A minibinder against a resolvase/invertase-type recombinase

The target, a resolvase/invertase-type recombinase catalytic domain-containing protein, is represented by this sequence: MVVSGRINRVGFYARMNYTRRNYSQYLPIAEELLNKRFGEKNWDMKVFYEIASGVNPGREQFIRLKAEIESGKIDTVATIKATTIARDWQQFVGFMELCEKHSVPVICVDDSEDAQGQYDVIRQFRQEYFGEGGRA

The starting design is a minibinder of 71 residues: SEELIKLAASMKYMNIDEAIKALKEYLKKVKDPEERKFVKKLIESVEKLKKKGGFRQYKHFAMDVASRLAQ

A model of the two together, with the target as the first chain:
């Protein structure tokens, strides 16, 4: 927790490839995780939901989420899994870098793909052995 | 070393389990302390990616490592 007792403003990003999918089944799980992390009355959630391809960089809600992170309106990102964020490598890394720049942790409801963990492993290795910007 | 550069370049053609196995076999032959440290950390990183479901990200990580070693 960056500031004790403050309301954590959570952006929940959900993306589906098909209109018939329902992200609401993930909300109780996300709420339980947020309650454990911040306390029941210490967070508030805004949902960024869309039907879009994970490789499309023009995803409206994805763009809005990034803009709100950049403007300091989001303290934590919650999402379903790593591929919900993006199926494109550059979009995934770019999003995680944006979150890191603004000290915004990313929590995945489905732990089969731990986005923050994957990013941390890759970044730590690159930083330790190649430096940011990298040379051998 | 040239052998490490070649191994890293070949990792993109392997699944993650094959890569871990190949790196562990290579580690058995490495005597240089700094190279041993690098290879051990690379193995640990790939194992952590596997544990965190990063089978897709593994390929990109492998290509990035190979590219930077070749520089």
């Amino acid at each position: 927790m960056v500031v004790s007792g403050r309301i954590n403003r959570v952006g929940f990003y959900a993306r589906m490839n098909y209109t018939r999918r329902n992200y609401s089944q993930y909300l109780p799980i996300a709420e339980e995780l947020l309650n454990k992390r911040f306390g029941e009355k210490n967070w508030d959630m805004k949902v960024f939901y869309e039907i879009a391809s994970g490789v499309n960089p023009g995803r409206e809600q994805f763009i809005r989420l990034k803009a709100e992170i950049e403007s300091g309106k989001i303290d934590t990102v919650a999402t379903i899994k790593a591929t919900t964020i993006a199926r494109d490598w550059q979009q995934f890394v770019g999003f995680m870098e944006l979150c890191e720049k603004h000290s915004v942790p990313v929590i995945c409801v489905d732990d089969s793909e731990d986005a923050q963990g994957q990013y941390d492993v890759i970044r730590q290795f690159r930083q330790e052995y190649f430096g940011e910007g990298g040379r051998a | 070393s040239e052998e490490l550069i070649k191994l890293a370049a070949s990792m993109k053609y392997m699944n993650i389990d094959e890569a871990i196995k190949a790196l562990k076999e290579y580690l058995k032959k490495v005597k240089d302390p700094e190279e041993r440290k690098f290879v051990k950390k690379l193995i640990e990183s790939v194992e952590k990616l596997k544990k965190k479901g990063g089978f897709r990200q593994y390929k990109h990580f492998a290509m990035d490592v190979a590219s930077r070693l070749a520089q």

The site centres on a target helix bearing Gln118, Val121, Ile122, Phe125, Arg126, Tyr129 and Phe130, flanked by Asp114 and Arg87 in loops and Trp89 on another helix. The binder covers this largely hydrophobic surface with its third and fourth helices. Every structure and every effect on binding described here is computed rather than measured. Each round alters the incumbent, the best design so far, and its substitutions are carried forward only if they improve on it.

Round 1 makes p.Lys41Glu + p.Phe61Tyr. Lys41, on the binder's third helix, lies against target Phe125 and Tyr129, while Phe61, on the fourth, meets target Ile122 and Phe125. Predicted binding holds steady, and the incumbent stays. Glu41 hydrogen-bonds to Tyr129 but leaves Phe125 and approaches the like charge of target Glu128, while Tyr61 keeps the old ring's partners. Gains and losses may cancel, although the two substitutions cannot be judged separately.

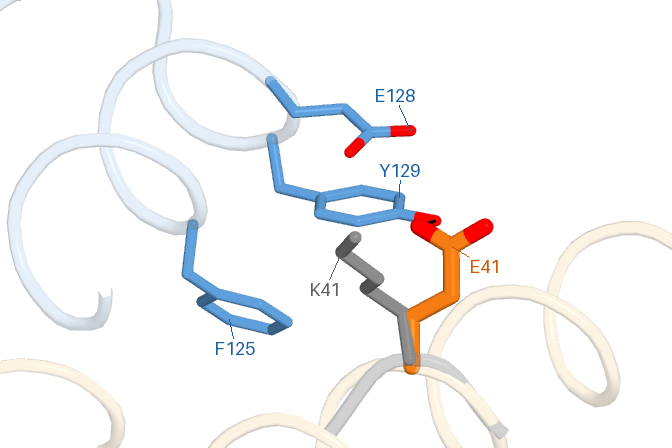
The p.Lys41Glu substitution beside target Phe125, Glu128 and Tyr129, with the old side chain gray, the new one orange and target residues blue, as in all the close-ups. Throughout, dashed lines are the polar contacts of just the one model drawn; the discussion ignores those that don't recur across predictions.

Round 2 makes p.Val65Tyr, where the binder's fourth helix rests on target Phe125 and Phe130. The variant is expected to bind about as tightly as the incumbent and is not kept. Tyrosine touches the same phenylalanines, which suggests that there is room for a ring here but little to gain from one.

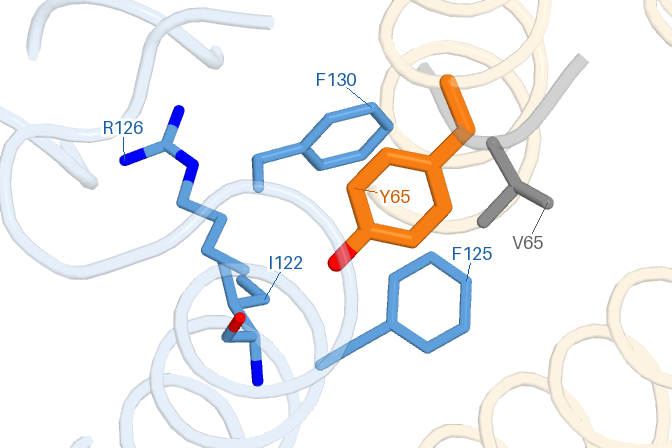
The p.Val65Tyr substitution with target Ile122, Phe125, Arg126 and Phe130.

Round 3 makes p.Leu49Ala, at a third-helix leucine nestled among target Gln118, Val121 and Ile122. This form is predicted to grip the target less tightly, so leucine remains. The variant cannot be placed reliably on the target, leaving its contacts unknown. A methyl group is probably too short to cover the nonpolar surface that leucine buries.

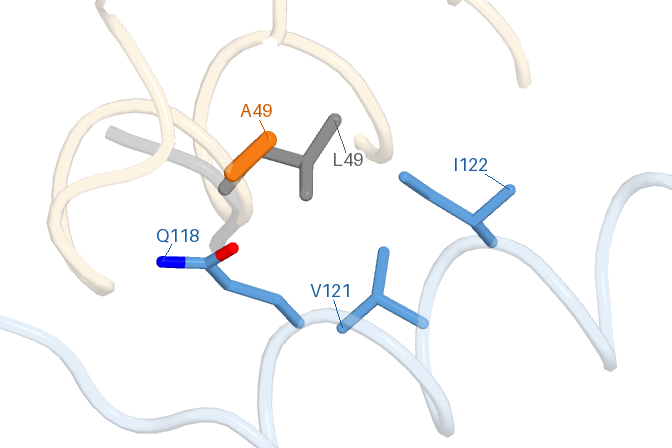
The p.Leu49Ala substitution with target Gln118, Val121 and Ile122.

Round 4 makes p.His60Tyr, changing a fourth-helix residue that leans on target Trp89. Computationally, the variant binds comparably to the incumbent, which stands. Tyr60 still meets Trp89 and hydrogen-bonds to the backbone of target Arg87. Meanwhile binder Gln57 leaves Trp89 and binder Arg56 comes near the positive charge of Arg87, perhaps offsetting the new bond.

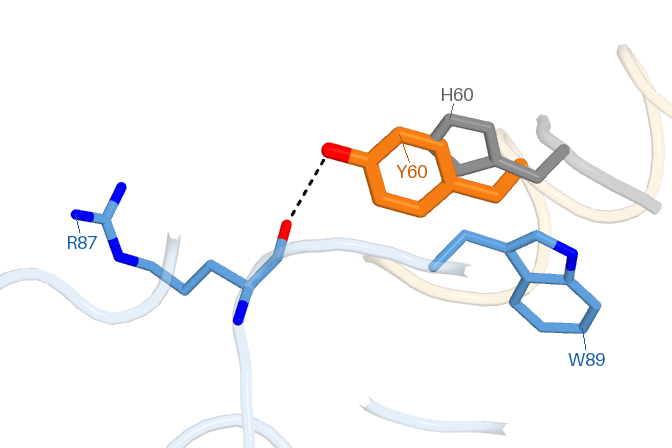
The p.His60Tyr substitution with target Arg87 and Trp89.

Round 5 concerns p.Ser45Arg, at a third-helix serine that only grazes target Val121 and Phe125. Modelled binding worsens, and the substitution is dropped. No dependable arrangement of the complex emerges to explain why. One possibility is that a long, charged side chain fits poorly over these hydrophobic residues.

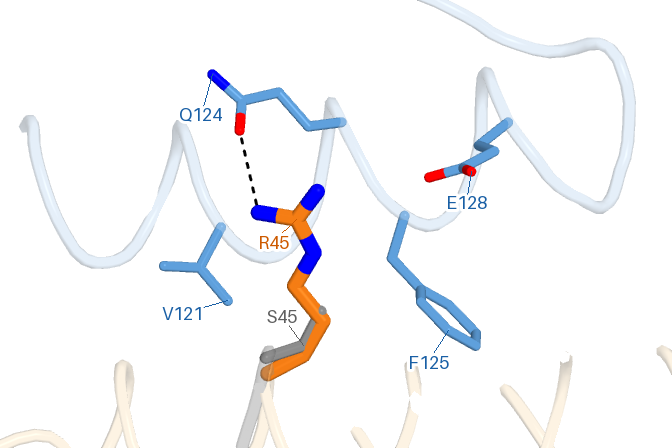
The p.Ser45Arg substitution with target Val121, Gln124, Phe125 and Glu128.

Round 6 tries p.Lys52Tyr at the end of the binder's third helix. The lysine forms a salt bridge with target Asp114, lies along Asp114, Gly117 and Val121, and makes backbone hydrogen bonds with Asp114 and Gln118. Predicted binding rises sharply, and the variant becomes the incumbent. Tyr52 gives up the salt bridge, preserves the other contacts and also presses against Gln118. The likely advantage is shape: glycine has no side chain, so a flat ring can settle close to the target helix at Gly117, whereas an exposed salt bridge often contributes little in competition with water.

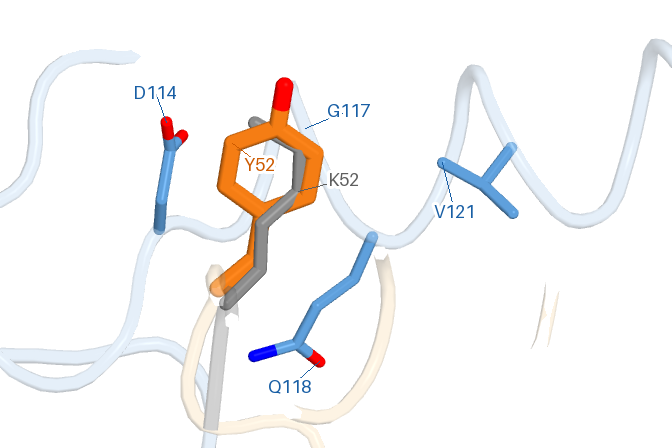
The p.Lys52Tyr substitution with target Asp114, Gly117, Gln118 and Val121.

Round 7 makes p.Tyr52Leu, replacing the ring that now spans target Asp114, Gly117, Gln118 and Val121. By prediction, this variant may well bind less tightly than the incumbent, and Tyr52 is retained. Leucine keeps the backbone hydrogen bonds but falls short of Val121. Since lysine also reaches Val121, that contact alone cannot explain the preference for tyrosine; a broad ring covering the whole patch seems to matter.

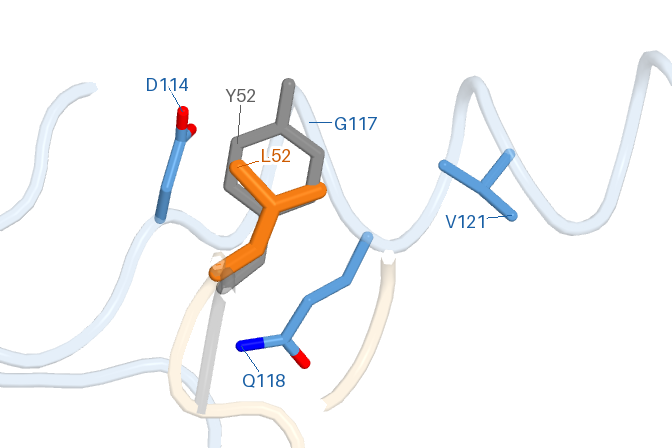
The p.Tyr52Leu substitution with target Asp114, Gly117, Gln118 and Val121.

Round 8 makes p.Phe61Lys, where the binder's ring sits against target Ile122 and Phe125. The lysine form is predicted to grip far less tightly and is discarded. Its position on the target is too uncertain for contacts to be assigned. It plausibly pays both for losing aromatic packing and for bringing a charge into a hydrophobic part of the interface.

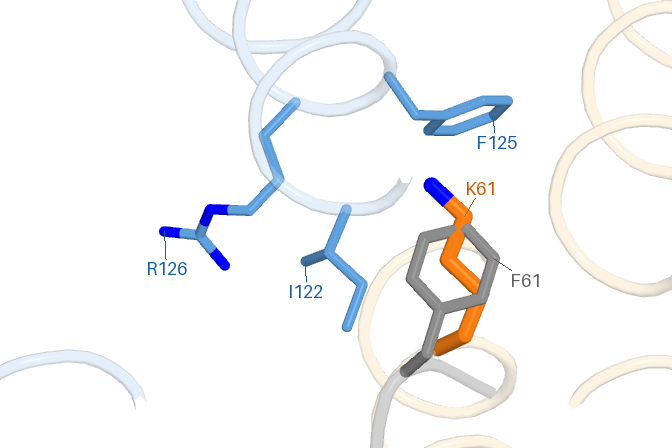
The p.Phe61Lys variant laid onto the earlier design's pose, with target Ile122, Phe125 and Arg126.

Round 9 makes p.Arg56His + p.Asp64Tyr on the fourth helix. Binder Arg56 lies near the like-charged target Arg87, and binder Asp64 forms a salt bridge with target Arg126. Computed binding compares favorably with that of the incumbent, and both substitutions are carried forward with Tyr52. His56 fits against target Thr83 and Arg87 and hydrogen-bonds to the latter's backbone, while Tyr64 touches target Trp89, Arg126 and Phe130. Binder Phe61 trades Ile122 for Trp89, binder Gln57 leaves Trp89, and binder Val65 leaves Phe130. Relief of repulsion and added packing could each help, but neither substitution can be credited alone.

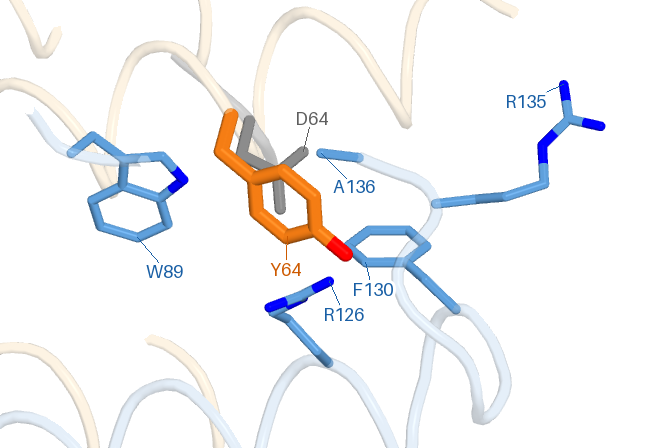
The p.Asp64Tyr substitution with nearby target residues, including Trp89, Arg126 and Phe130.

Round 10 concerns p.Ser45Met + p.Lys48Tyr on the third helix, where the serine skims target Val121 and Phe125 and the lysine rests on Val121. Predicted binding worsens greatly, and the incumbent stays. Met45 now lies firmly against both residues, and Tyr48 keeps the contact with Val121. These contacts do not explain the loss. Two bulky groups a helical turn apart might crowd the interface, but either one could be responsible.

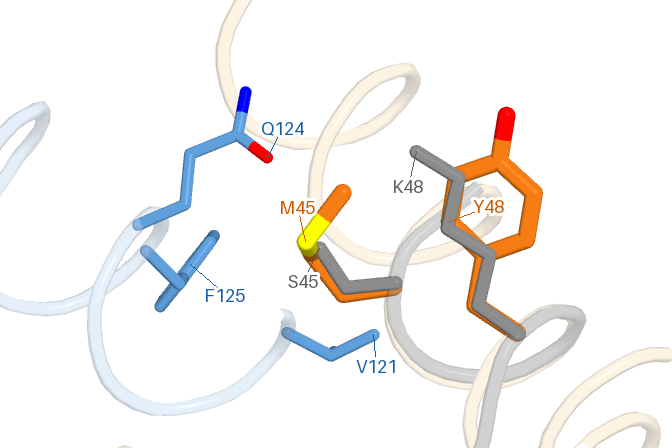
The p.Ser45Met + p.Lys48Tyr substitutions with target Val121, Gln124 and Phe125.

Round 11 tries p.Asn15Pro, at a binder loop residue with no persistent contact with the target. Modelled binding holds steady, so asparagine stays. Proline likewise makes no lasting contact, and the loop apparently accepts its restricted backbone without consequence for the interface.

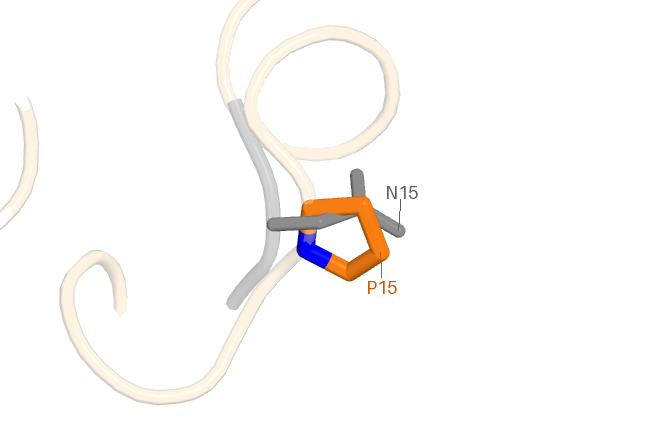
The p.Asn15Pro substitution, with no target residue near enough to be drawn.

Round 12 makes p.Gln57Asn, at a fourth-helix glutamine that touches target Phe92 in the incumbent. Taken alone, this substitution is expected to tighten binding, and the variant becomes the incumbent. Asn57 stays against Phe92 and adds a hydrogen bond to target Gln118, while binder His56 gains a further hydrogen bond to target Arg87. Shortening the side chain by a methylene group probably positions the same amide better for its partner.

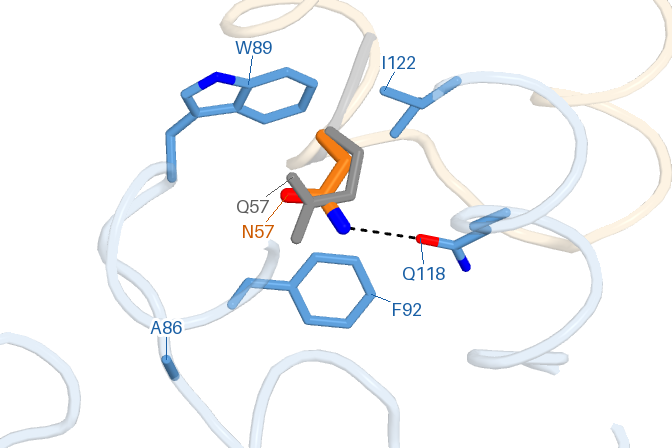
The p.Gln57Asn substitution with target Ala86, Trp89, Phe92, Gln118 and Ile122.

Round 13 makes p.Ser45Ala, removing the hydroxyl from the binder serine that brushes target Val121 and Phe125. The alanine form is predicted to grip about as tightly and is not adopted. Ala45 settles on Phe125 as binder Lys41 loses that contact. Elsewhere, binder Gly53 gains a backbone hydrogen bond to target Gln118, and binder Arg68 reaches target Glu132. The hydroxyl appears dispensable, and small size may be what suits this position.

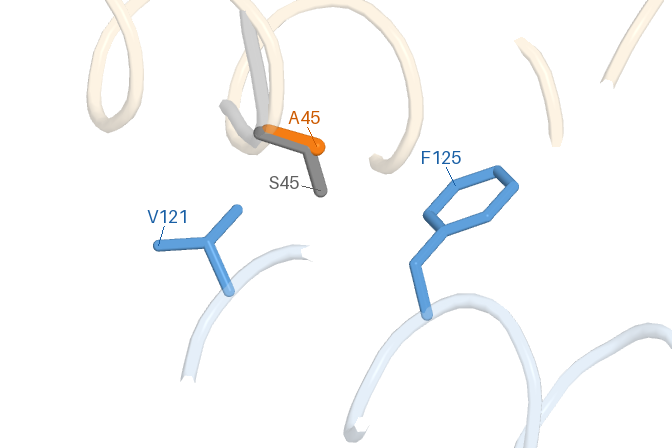
The p.Ser45Ala substitution with target Val121 and Phe125.

Round 14 makes p.Gly54Ser in the loop between the binder's third and fourth helices, where glycine makes only glancing contact with target Gln118. Computationally, the variant binds far less favorably than the incumbent and is set aside. Serine lies against Gln118, but binder Leu49 loses target Ile122, and binder His56 and His60 each lose a hydrogen bond to target Arg87. Glycine permits backbone angles that other residues resist, so the substitution may distort the turn and shift both helices.

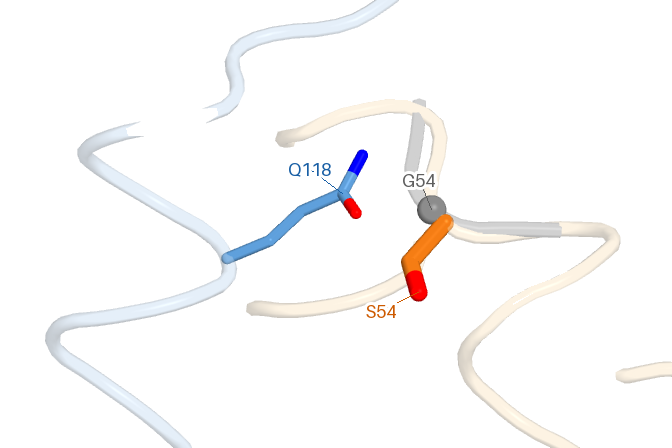
The p.Gly54Ser substitution with target Gln118.

Round 15 concerns p.Tyr64Leu, at the binder ring that touches target Trp89, Arg126 and Phe130. Predicted binding holds, and the incumbent keeps its tyrosine. Leu64 meets only Arg126, and binder Phe61 moves back from Trp89 to Ile122. Binder Asn57 also leaves target Phe92, and binder His60 loses its bond to the Arg87 backbone. The tyrosine's wider contacts thus seem unnecessary, a caution against attributing the gain in round 9 to its ring.

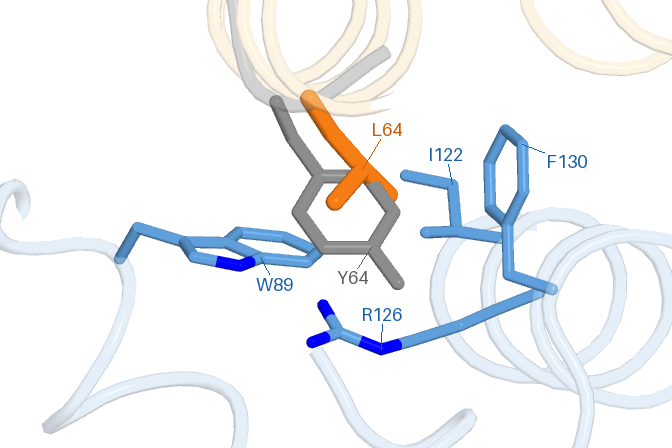
The p.Tyr64Leu substitution with target Trp89, Ile122, Arg126 and Phe130.

Round 16 tries p.Phe61Tyr on its own, at the binder ring now resting on target Trp89 and Phe125. Predicted binding drops, and phenylalanine stays. Tyr61 keeps both partners and adds Ile122, but binder Lys41 leaves Phe125, binder Asn57 leaves Phe92, and binder His60 loses its bond to the Arg87 backbone. The hydroxyl may disturb the surrounding fit. The unchanged outcome in round 1 could reflect a more accommodating earlier interface or compensation by p.Lys41Glu.

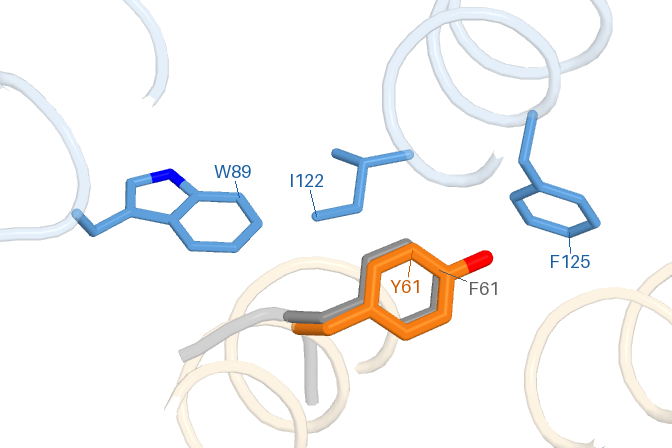
The p.Phe61Tyr substitution with target Trp89, Ile122 and Phe125.

The best design overall is the incumbent established in round 12, carrying p.Lys52Tyr + p.Arg56His + p.Gln57Asn + p.Asp64Tyr. It is predicted to bind far better than the starting design, and its interface is modelled with confidence.

Its sequence is: SEELIKLAASMKYMNIDEAIKALKEYLKKVKDPEERKFVKKLIESVEKLKKYGGFHNYKHFAMYVASRLAQ

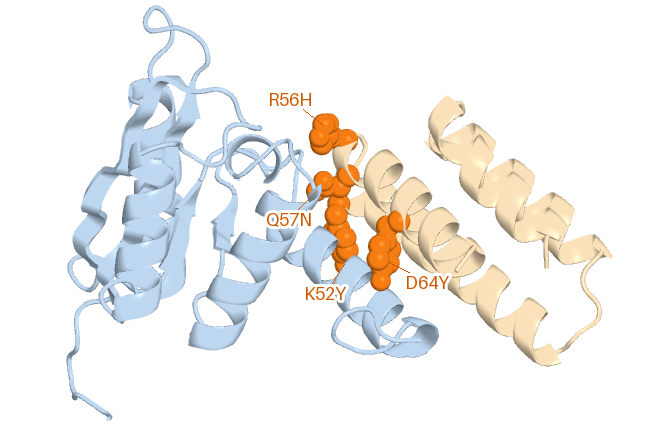
The whole final complex, with the target pale blue, the binder pale orange and the side chains that differ from the start as orange spheres.

For this target, the predictions favor a hydrophobic centre bordered by well-placed hydrogen bonds. Binder Leu49 supplies nonpolar bulk against target Val121 and Ile122, and binder Phe61 supplies a plain aromatic ring against target Trp89 and Phe125. Binder Phe38, Leu42 and Val65 also cover Phe125, though the first two are untested. The clearest gain comes from tyrosine at binder position 52, lying over the target from Asp114 to Val121. A short amide is favored at position 57, facing target Gln118, as is histidine at 56, facing target Arg87, in combination with tyrosine or leucine at 64.

The predictions also favor keeping glycine at binder position 54 and a small residue at 45, while tyrosine at 60 or 65 brings no evident benefit in the starting design. They weigh against trimming Leu49 to alanine, replacing Tyr52 with leucine, placing arginine at 45, and enlarging 45 and 48 together. At position 61 they disfavor lysine strongly and, in the final interface, even the added hydroxyl of tyrosine.